# Substitutions in a minibinder against a 4VR domain protein

The target was a 4-vinyl reductase (4VR) domain-containing protein from Thermodesulfobium, possibly a single domain of the full protein.

Target sequence: MKSDENVEQGIIDKIGNIDAGRPNLGLLMPVFMYRFFFISVQEKLKERFGQSEADRVLFDAGFLAGNEFCETFISAEGDVKKFLVSLQTAFKEQRLGVLQLEDMDLNSLYFEISILEDVYCSGVEHSDRFVCSMCEGFLAGIFSFYFKRIFEAKELEAWTGTNPKSTFELKPKKIKKSS

Starting minibinder: GEKTIDELSDEMHDLHMELEAMADEGLEDSPKYIALVAEYDAKEAEQRAKYDEQEDLADDIARVFGARRHGRKNR

Predicted complex (target, then binder):
Amino acid sequence: MKSDENVEQGIIDKIGNIDAGRPNLGLLMPVFMYRFFFISVQEKLKERFGQSEADRVLFDAGFLAGNEFCETFISAEGDVKKFLVSLQTAFKEQRLGVLQLEDMDLNSLYFEISILEDVYCSGVEHSDRFVCSMCEGFLAGIFSFYFKRIFEAKELEAWTGTNPKSTFELKPKKIKKSS
Amino acid sequence: GEKTIDELSDEMHDLHMELEAMADEGLEDSPKYIALVAEYDAKEAEQRAKYDEQEDLADDIARVFGARRHGRKNR
């Protein structure tokens, strides 16, 4: 099939056929190697553009991925409970972490989400506050896609040895842009 | 769709302002005034039902996930 429409392809279309490409090594890779490559990119972004701009790029990348993740793995249109259950299930099935809902208000669309054993940040000790801009973007993108409103996400608590979860606040962004 | 709680609030505000203006003109006994009061009351009932339904859903979600209800201590 050759569609004559110039449809922009998303991330999913660019992943390719993993089964065909990895017939013997399979679909999985060590978390160590995922973090190894991701952090190397993060370090070069920080080196070239500074921390603030690097965080913005990581957030935007997460947001894009979150949009497509929700579109691909979550099917719960019009049912917030089903959405949250499906999201929790998808996180565990894709080994992204164990997602928990800590606090919420449906009137304001306020949510506090924790992720245990998260693939990127869990186990990373830091003397200063650790902020996972990619994770913030990913969650914001997921919620924005589902609710059809732009969400912001802010990490409230980072993973520590004594509190082994990352906690994020999610709520709609105030409308101050294009009108 | 159905109207949201916020949309109902906006409509009720508009009705309130119209009713107040008519009351200032001494029109409380008019058929139009009485009809607008009924419309306001119907919207208020609809909004309360939607709020109750949303609260029931939120309670169910909180129970399923063991989550807190944000801002509930003022209820």

The starting site combined hydrophobic target residues (L84, V85, L101, M104 and L106) with the exposed backbone of a strand. The binder's second helix covered the hydrophobic surface with L57, A58, I61 and F65, while R68 and H70 in the following loop hydrogen-bonded to the strand. Below, residues numbered up to 75 belong to the binder, and all higher numbers to the target.

All structures and outcomes here were computed, so they are plausible predictions that no experiment has verified.

## Step 1: M12->L, L57->E and F65->Y

The variant with M12->L in the first helix and L57->E and F65->Y in the second was predicted to bind better, and became the working design.

L12 rested against target R149, whereas methionine had found no steady partner. E57 gave up leucine's contact with L106 and sat near the like charge of D79. Y65 kept L84 and L101, lost Q88, and hydrogen-bonded to the V85 backbone. The whole binder also shifted: S9 reached the F147 backbone and H16 met I150 and K173, while Q54 left L106 and A58 left M104. Engaging the first helix may have outweighed the losses, but no single substitution could be credited.

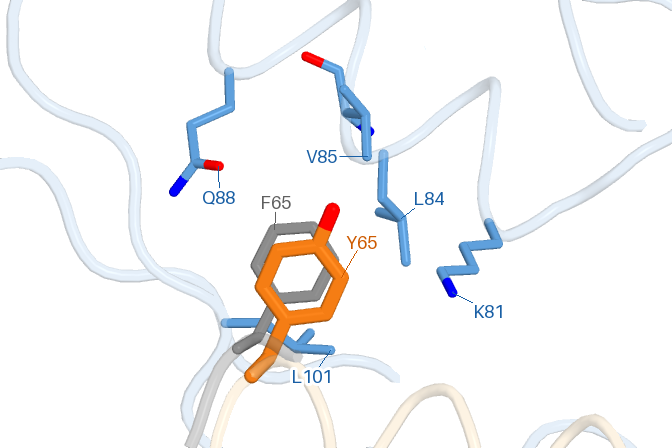
F65->Y, with the old side chain gray, the new one orange, and target K81, L84, V85, Q88 and L101 blue. Each close-up shows one of several predicted models, with close polar atoms joined by dashes; the text counts only contacts that most of the models share.

## Step 2: L19->W

Under L19->W, in the first helix, predicted affinity moved downward, so leucine stayed.

Leucine had lain against target I175. Tryptophan kept that contact, reached K176 and hydrogen-bonded to its backbone. These additions did not explain the decline, although the bulky ring may have been awkward to accommodate.

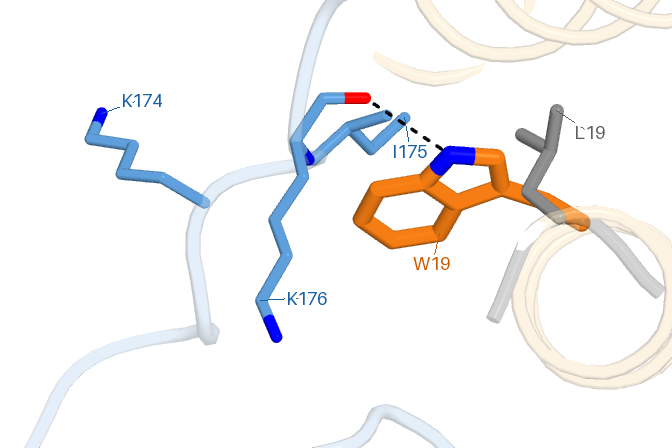
L19->W beside target K174, I175 and K176.

## Step 3: M17->W

Bearing M17->W in its first helix, the binder was expected to bind with about the same strength, and the working design was unchanged.

Methionine had only grazed target I150, and tryptophan made no lasting contact. A larger hydrophobic side chain generally helps only if it finds a surface to bury.

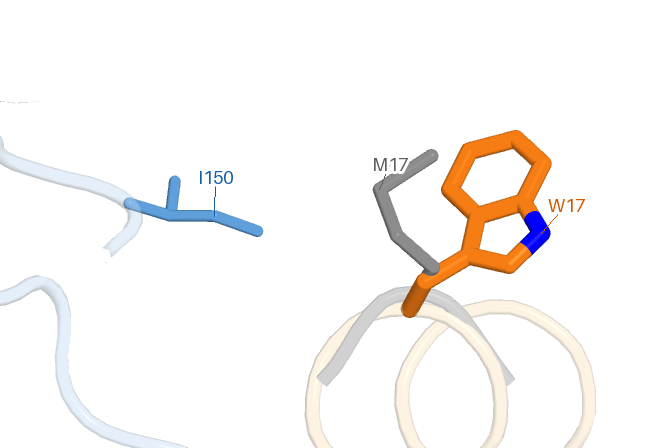
M17->W with target I150.

## Step 4: E44->K

E44->K, in the second helix, gave a far worse predicted binder and was discarded.

Glutamate had formed a salt bridge with target R149. With lysine, the binder could no longer be placed reliably, so its new contacts were unknown. The likely cause was charge reversal, which would replace attraction to the arginine with repulsion.

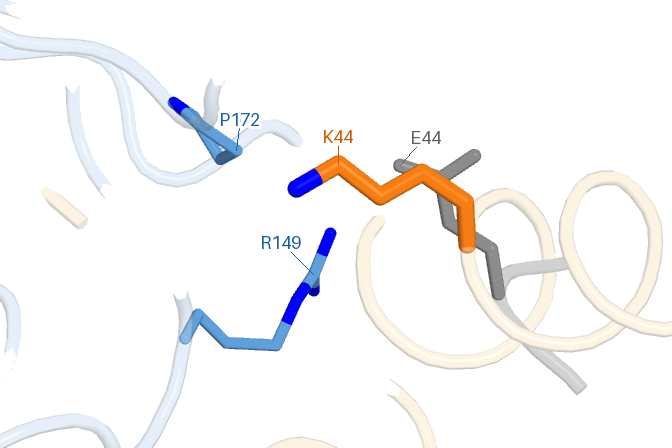
E44->K laid onto the earlier design's pose, with target R149 and P172.

## Step 5: D52->E

D52->E within the second helix was computed to disfavor binding, and was not kept.

Aspartate had nestled against target N107 and hydrogen-bonded to it, but glutamate only brushed it. Elsewhere, A58 lost L106, A67 lost E102, and the D60 salt bridge to K81 disappeared. Since the charge was unchanged, the extra methylene probably spoiled a closely spaced fit.

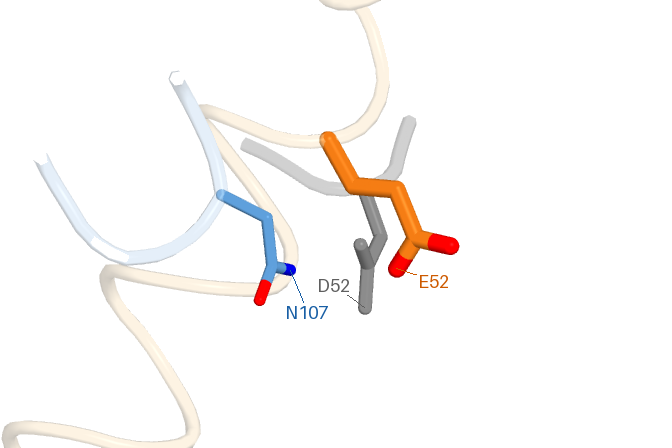
D52->E beside target N107.

## Step 6: D52->N

The prediction for D52->N was a worse binder, so aspartate remained.

Asparagine also lost the hydrogen bond to target N107 and hardly met that residue. Y51 came away from N107, and H70 lost both Y110 and its backbone bond to M104. Asparagine matches aspartate in size but replaces the carboxylate with a neutral amide. Together, the substitutions at this position suggested a need for both short reach and a charged acceptor.

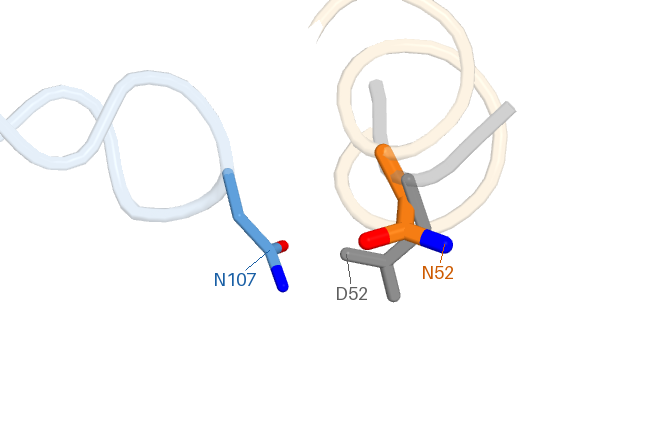
D52->N beside target N107.

## Step 7: D29->S

D29->S, in the loop between the helices, was predicted to leave the binder about as able to bind, and was not adopted.

Aspartate had hydrogen-bonded to the backbone of target S179, while serine merely skimmed S178. Chain ends are often mobile, which may be why a bond to the last residue was worth little.

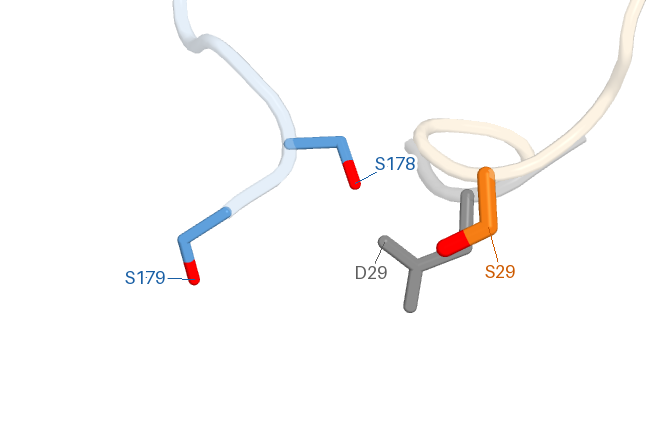
D29->S near target S178 and S179.

## Step 8: E20->G

Under E20->G, in the first helix, modelled affinity hardly moved, and the working design kept glutamate.

Glycine removed the salt bridge to target K173 and supplied nothing in its place. Water competes strongly for exposed charges, so this pair may have contributed little net attraction.

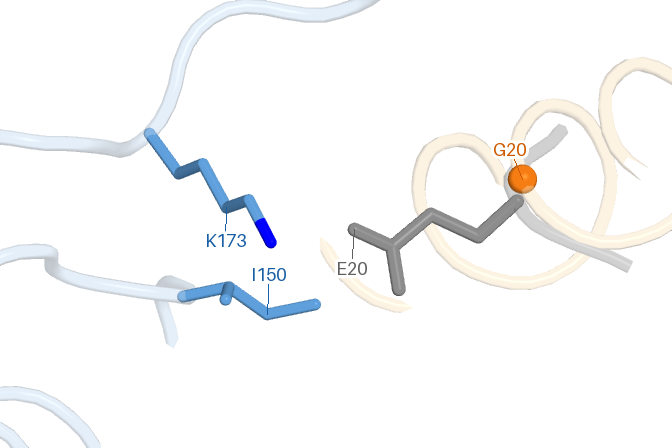
E20->G with target I150 and K173.

## Step 9: H16->S, E28->Q and D41->N

Bearing H16->S, E28->Q and D41->N, the binder was predicted to bind far less strongly, and all were dropped.

H16, in the first helix, had lain against target I150, K173 and I175. E28, in the connecting loop, had paired with K176, and D41, in the second helix, with K177. The variant had no dependable placement. Shrinking the histidine while neutralizing the acids plausibly loosened the hold on the target's lysine-rich tail, though the separate effects could not be distinguished.

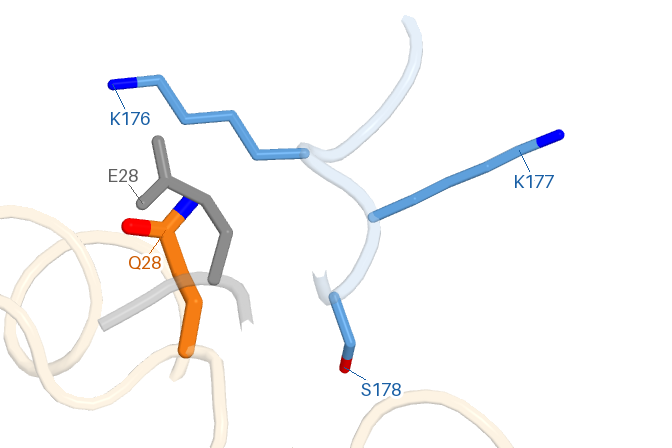
E28->Q with target K176, K177 and S178.

## Step 10: L12->Y, Y40->R and R69->Y

L12->Y, Y40->R and R69->Y made a far worse predicted binder, and the working design stood.

L12 had leaned on target R149, while Y40, in the second helix, had hydrogen-bonded to R149 and touched I175. R69, in the terminal loop, had only glanced off D103 and M104. No trustworthy arrangement emerged for the variant. Crowding at position 12 or a positive charge near R149 could have been responsible, but neither was tested alone.

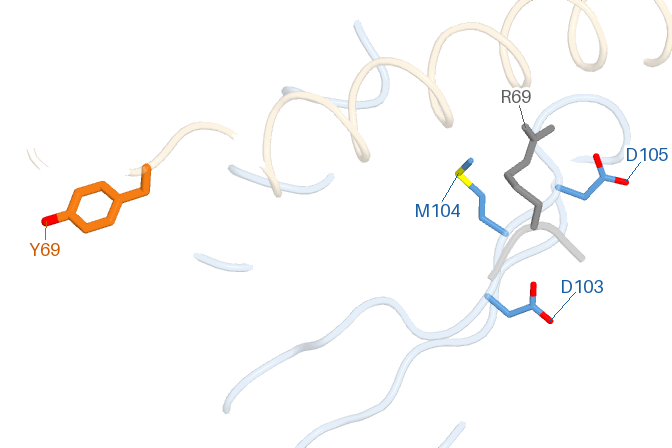
R69->Y laid onto the earlier design's pose, with target D103, M104 and D105.

## Step 11: E44->A, D60->E and H70->T

Together, E44->A and D60->E in the second helix and H70->T in the terminal loop were computed to disfavor binding, and were set aside.

Alanine lost the salt bridge to target R149, whereas E60 preserved the one to K81. Threonine kept the hydrogen bonds to D103 but lost the backbone bond to M104 and histidine's packing against D103, M104, D105 and Y110. Either position 44 or 70 could have explained the decline. It was milder than with E44->K, consistent with removal of a charge costing less than reversal.

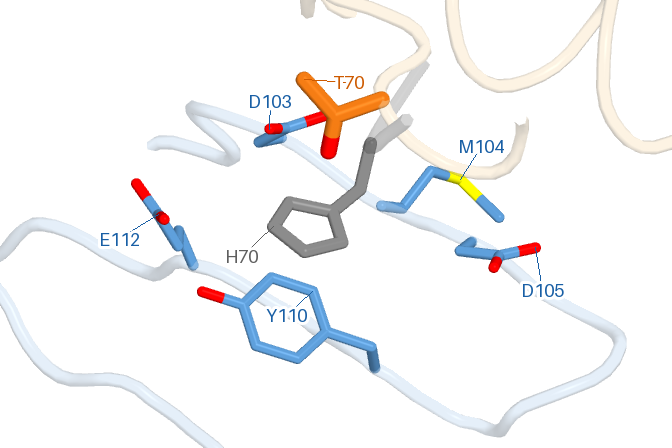
H70->T among target D103, M104, D105, Y110 and E112.

## Step 12: E55->D

E55->D, in the second helix, was modelled as a roughly neutral change and was not carried forward.

Glutamate had scarcely reached target N107, and the shorter aspartate had no steady partner. Unlike nearby D52, this position apparently had little to lose.

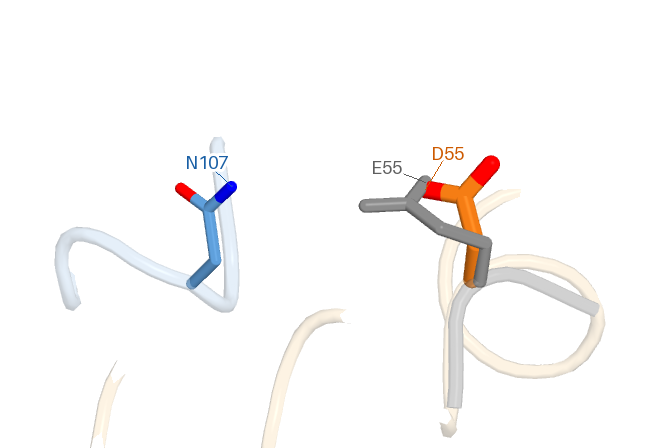
E55->D near target N107.

## Step 13: D10->K, H16->F and Y51->W

The variant with D10->K and H16->F in the first helix and Y51->W in the second was expected to bind about equally well, and was not adopted.

K10 lost aspartate's salt bridge to target K148, and the bridge between E20 and K173 also disappeared. F16 kept histidine's partners. W51 retained L106, N107 and L109 and extended to V80 and F147. Added hydrophobic burial may have offset the lost charge pairs, or each change may simply have mattered little.

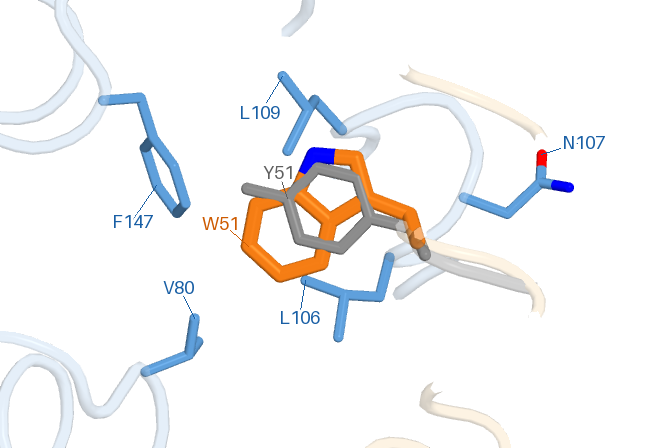
Y51->W among target V80, L106, N107, L109 and F147.

## Step 14: S9->G

Under S9->G, in the first helix, predicted affinity moved upward, and this variant became the working design.

Serine had hydrogen-bonded to the backbone of target F147 and pressed against K148. Glycine made only light contact with F147, K148 and R149, so the contacts alone did not explain the gain. Glycine usually destabilizes a helix, but removing the side chain here perhaps eased the fit against the target loop.

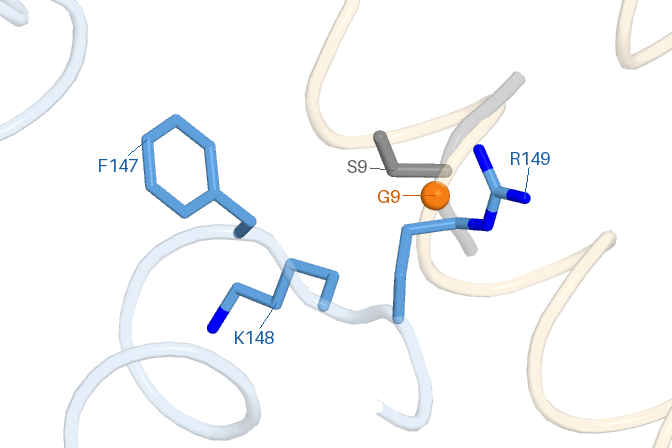
S9->G beside target F147, K148 and R149.

## Step 15: Y40->F

Bearing Y40->F in its second helix, the binder had essentially unchanged predicted strength, and tyrosine stayed.

Phenylalanine lacked the hydroxyl for the hydrogen bond to target R149, but still lay against I175. That bond therefore seemed dispensable, and its loss alone was an unlikely explanation for step 10.

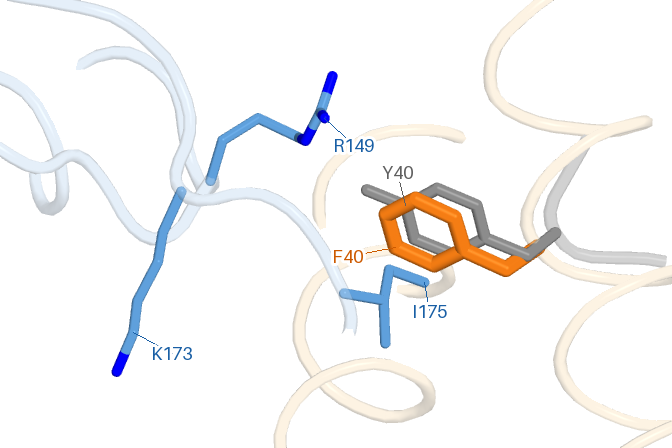
Y40->F with target R149, K173 and I175.

## Step 16: H16->F

H16->F on its own brought no appreciable change in computed binding, so histidine remained.

Both rings fitted against target I150, K173 and I175. This first-helix position seemed to use the flat surface of the ring more than histidine's polar nitrogens, in keeping with step 13.

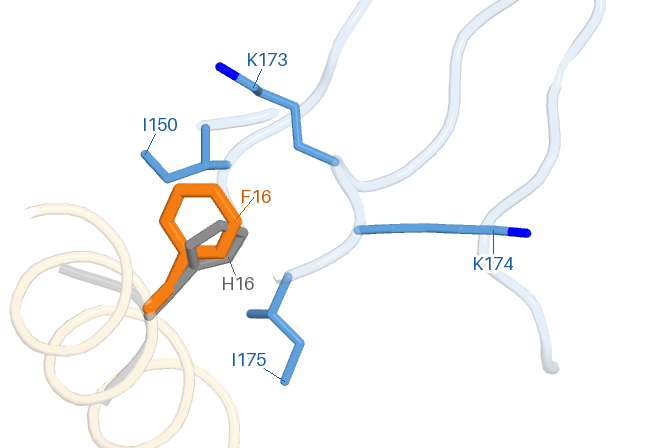
H16->F among target I150, K173, K174 and I175.

## Step 17: Y65->F

Y65->F, near the end of the second helix, was predicted to favor binding and entered the working design.

This restored the starting residue. Phenylalanine kept target L84 and L101, and exchanged the hydrogen bond to the V85 backbone for packing against V85. A hydroxyl must shed water to enter a hydrophobic patch, and its bond may not have repaid that cost. In hindsight, step 1 may have improved despite F65->Y.

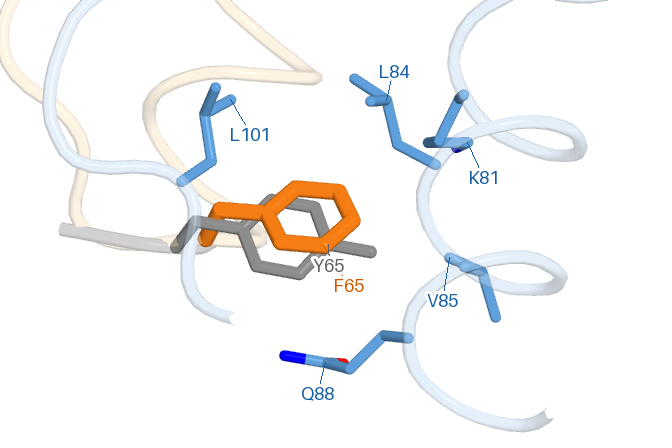
Y65->F among target K81, L84, V85, Q88 and L101.

## The resulting design

The best design came from step 17 and differed from the start by S9->G, M12->L and L57->E. It was predicted to be a far better binder than the starting one, with a confidently modelled interface.

Final sequence: GEKTIDELGDELHDLHMELEAMADEGLEDSPKYIALVAEYDAKEAEQRAKYDEQEDEADDIARVFGARRHGRKNR

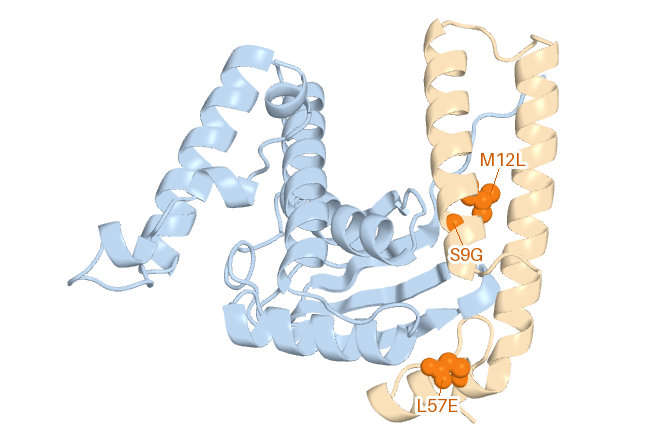
The whole final complex, with the target pale blue, the binder pale orange, and side chains that differ from the start as orange spheres.

## What this target wants from a binder

On the target's hydrophobic surface, the predictions favored nonpolar side chains: phenylalanine over tyrosine at binder position 65, alongside I61, A58 and an aromatic ring at 51. Beside them, aspartate at 52 suited target N107 better than a longer or neutral replacement. The best model also kept R68 and H70 bonded along the target strand.

Against the target's basic loop and tail, the predictions most clearly favored an acid at 44, facing R149. They also favored glycine over serine at 9 and accepted either ring tried at 16 and 40. L12 and the acids at 28 and 41 appeared worth keeping, although that evidence came only from combined substitutions.

The predictions argued against a positive charge facing R149, tryptophan at 19, and stripping packing and charge from the tail contacts together. Polar contacts from 20, 29 and the hydroxyl of 40 seemed individually expendable, and added contacts did not by themselves mean stronger predicted binding.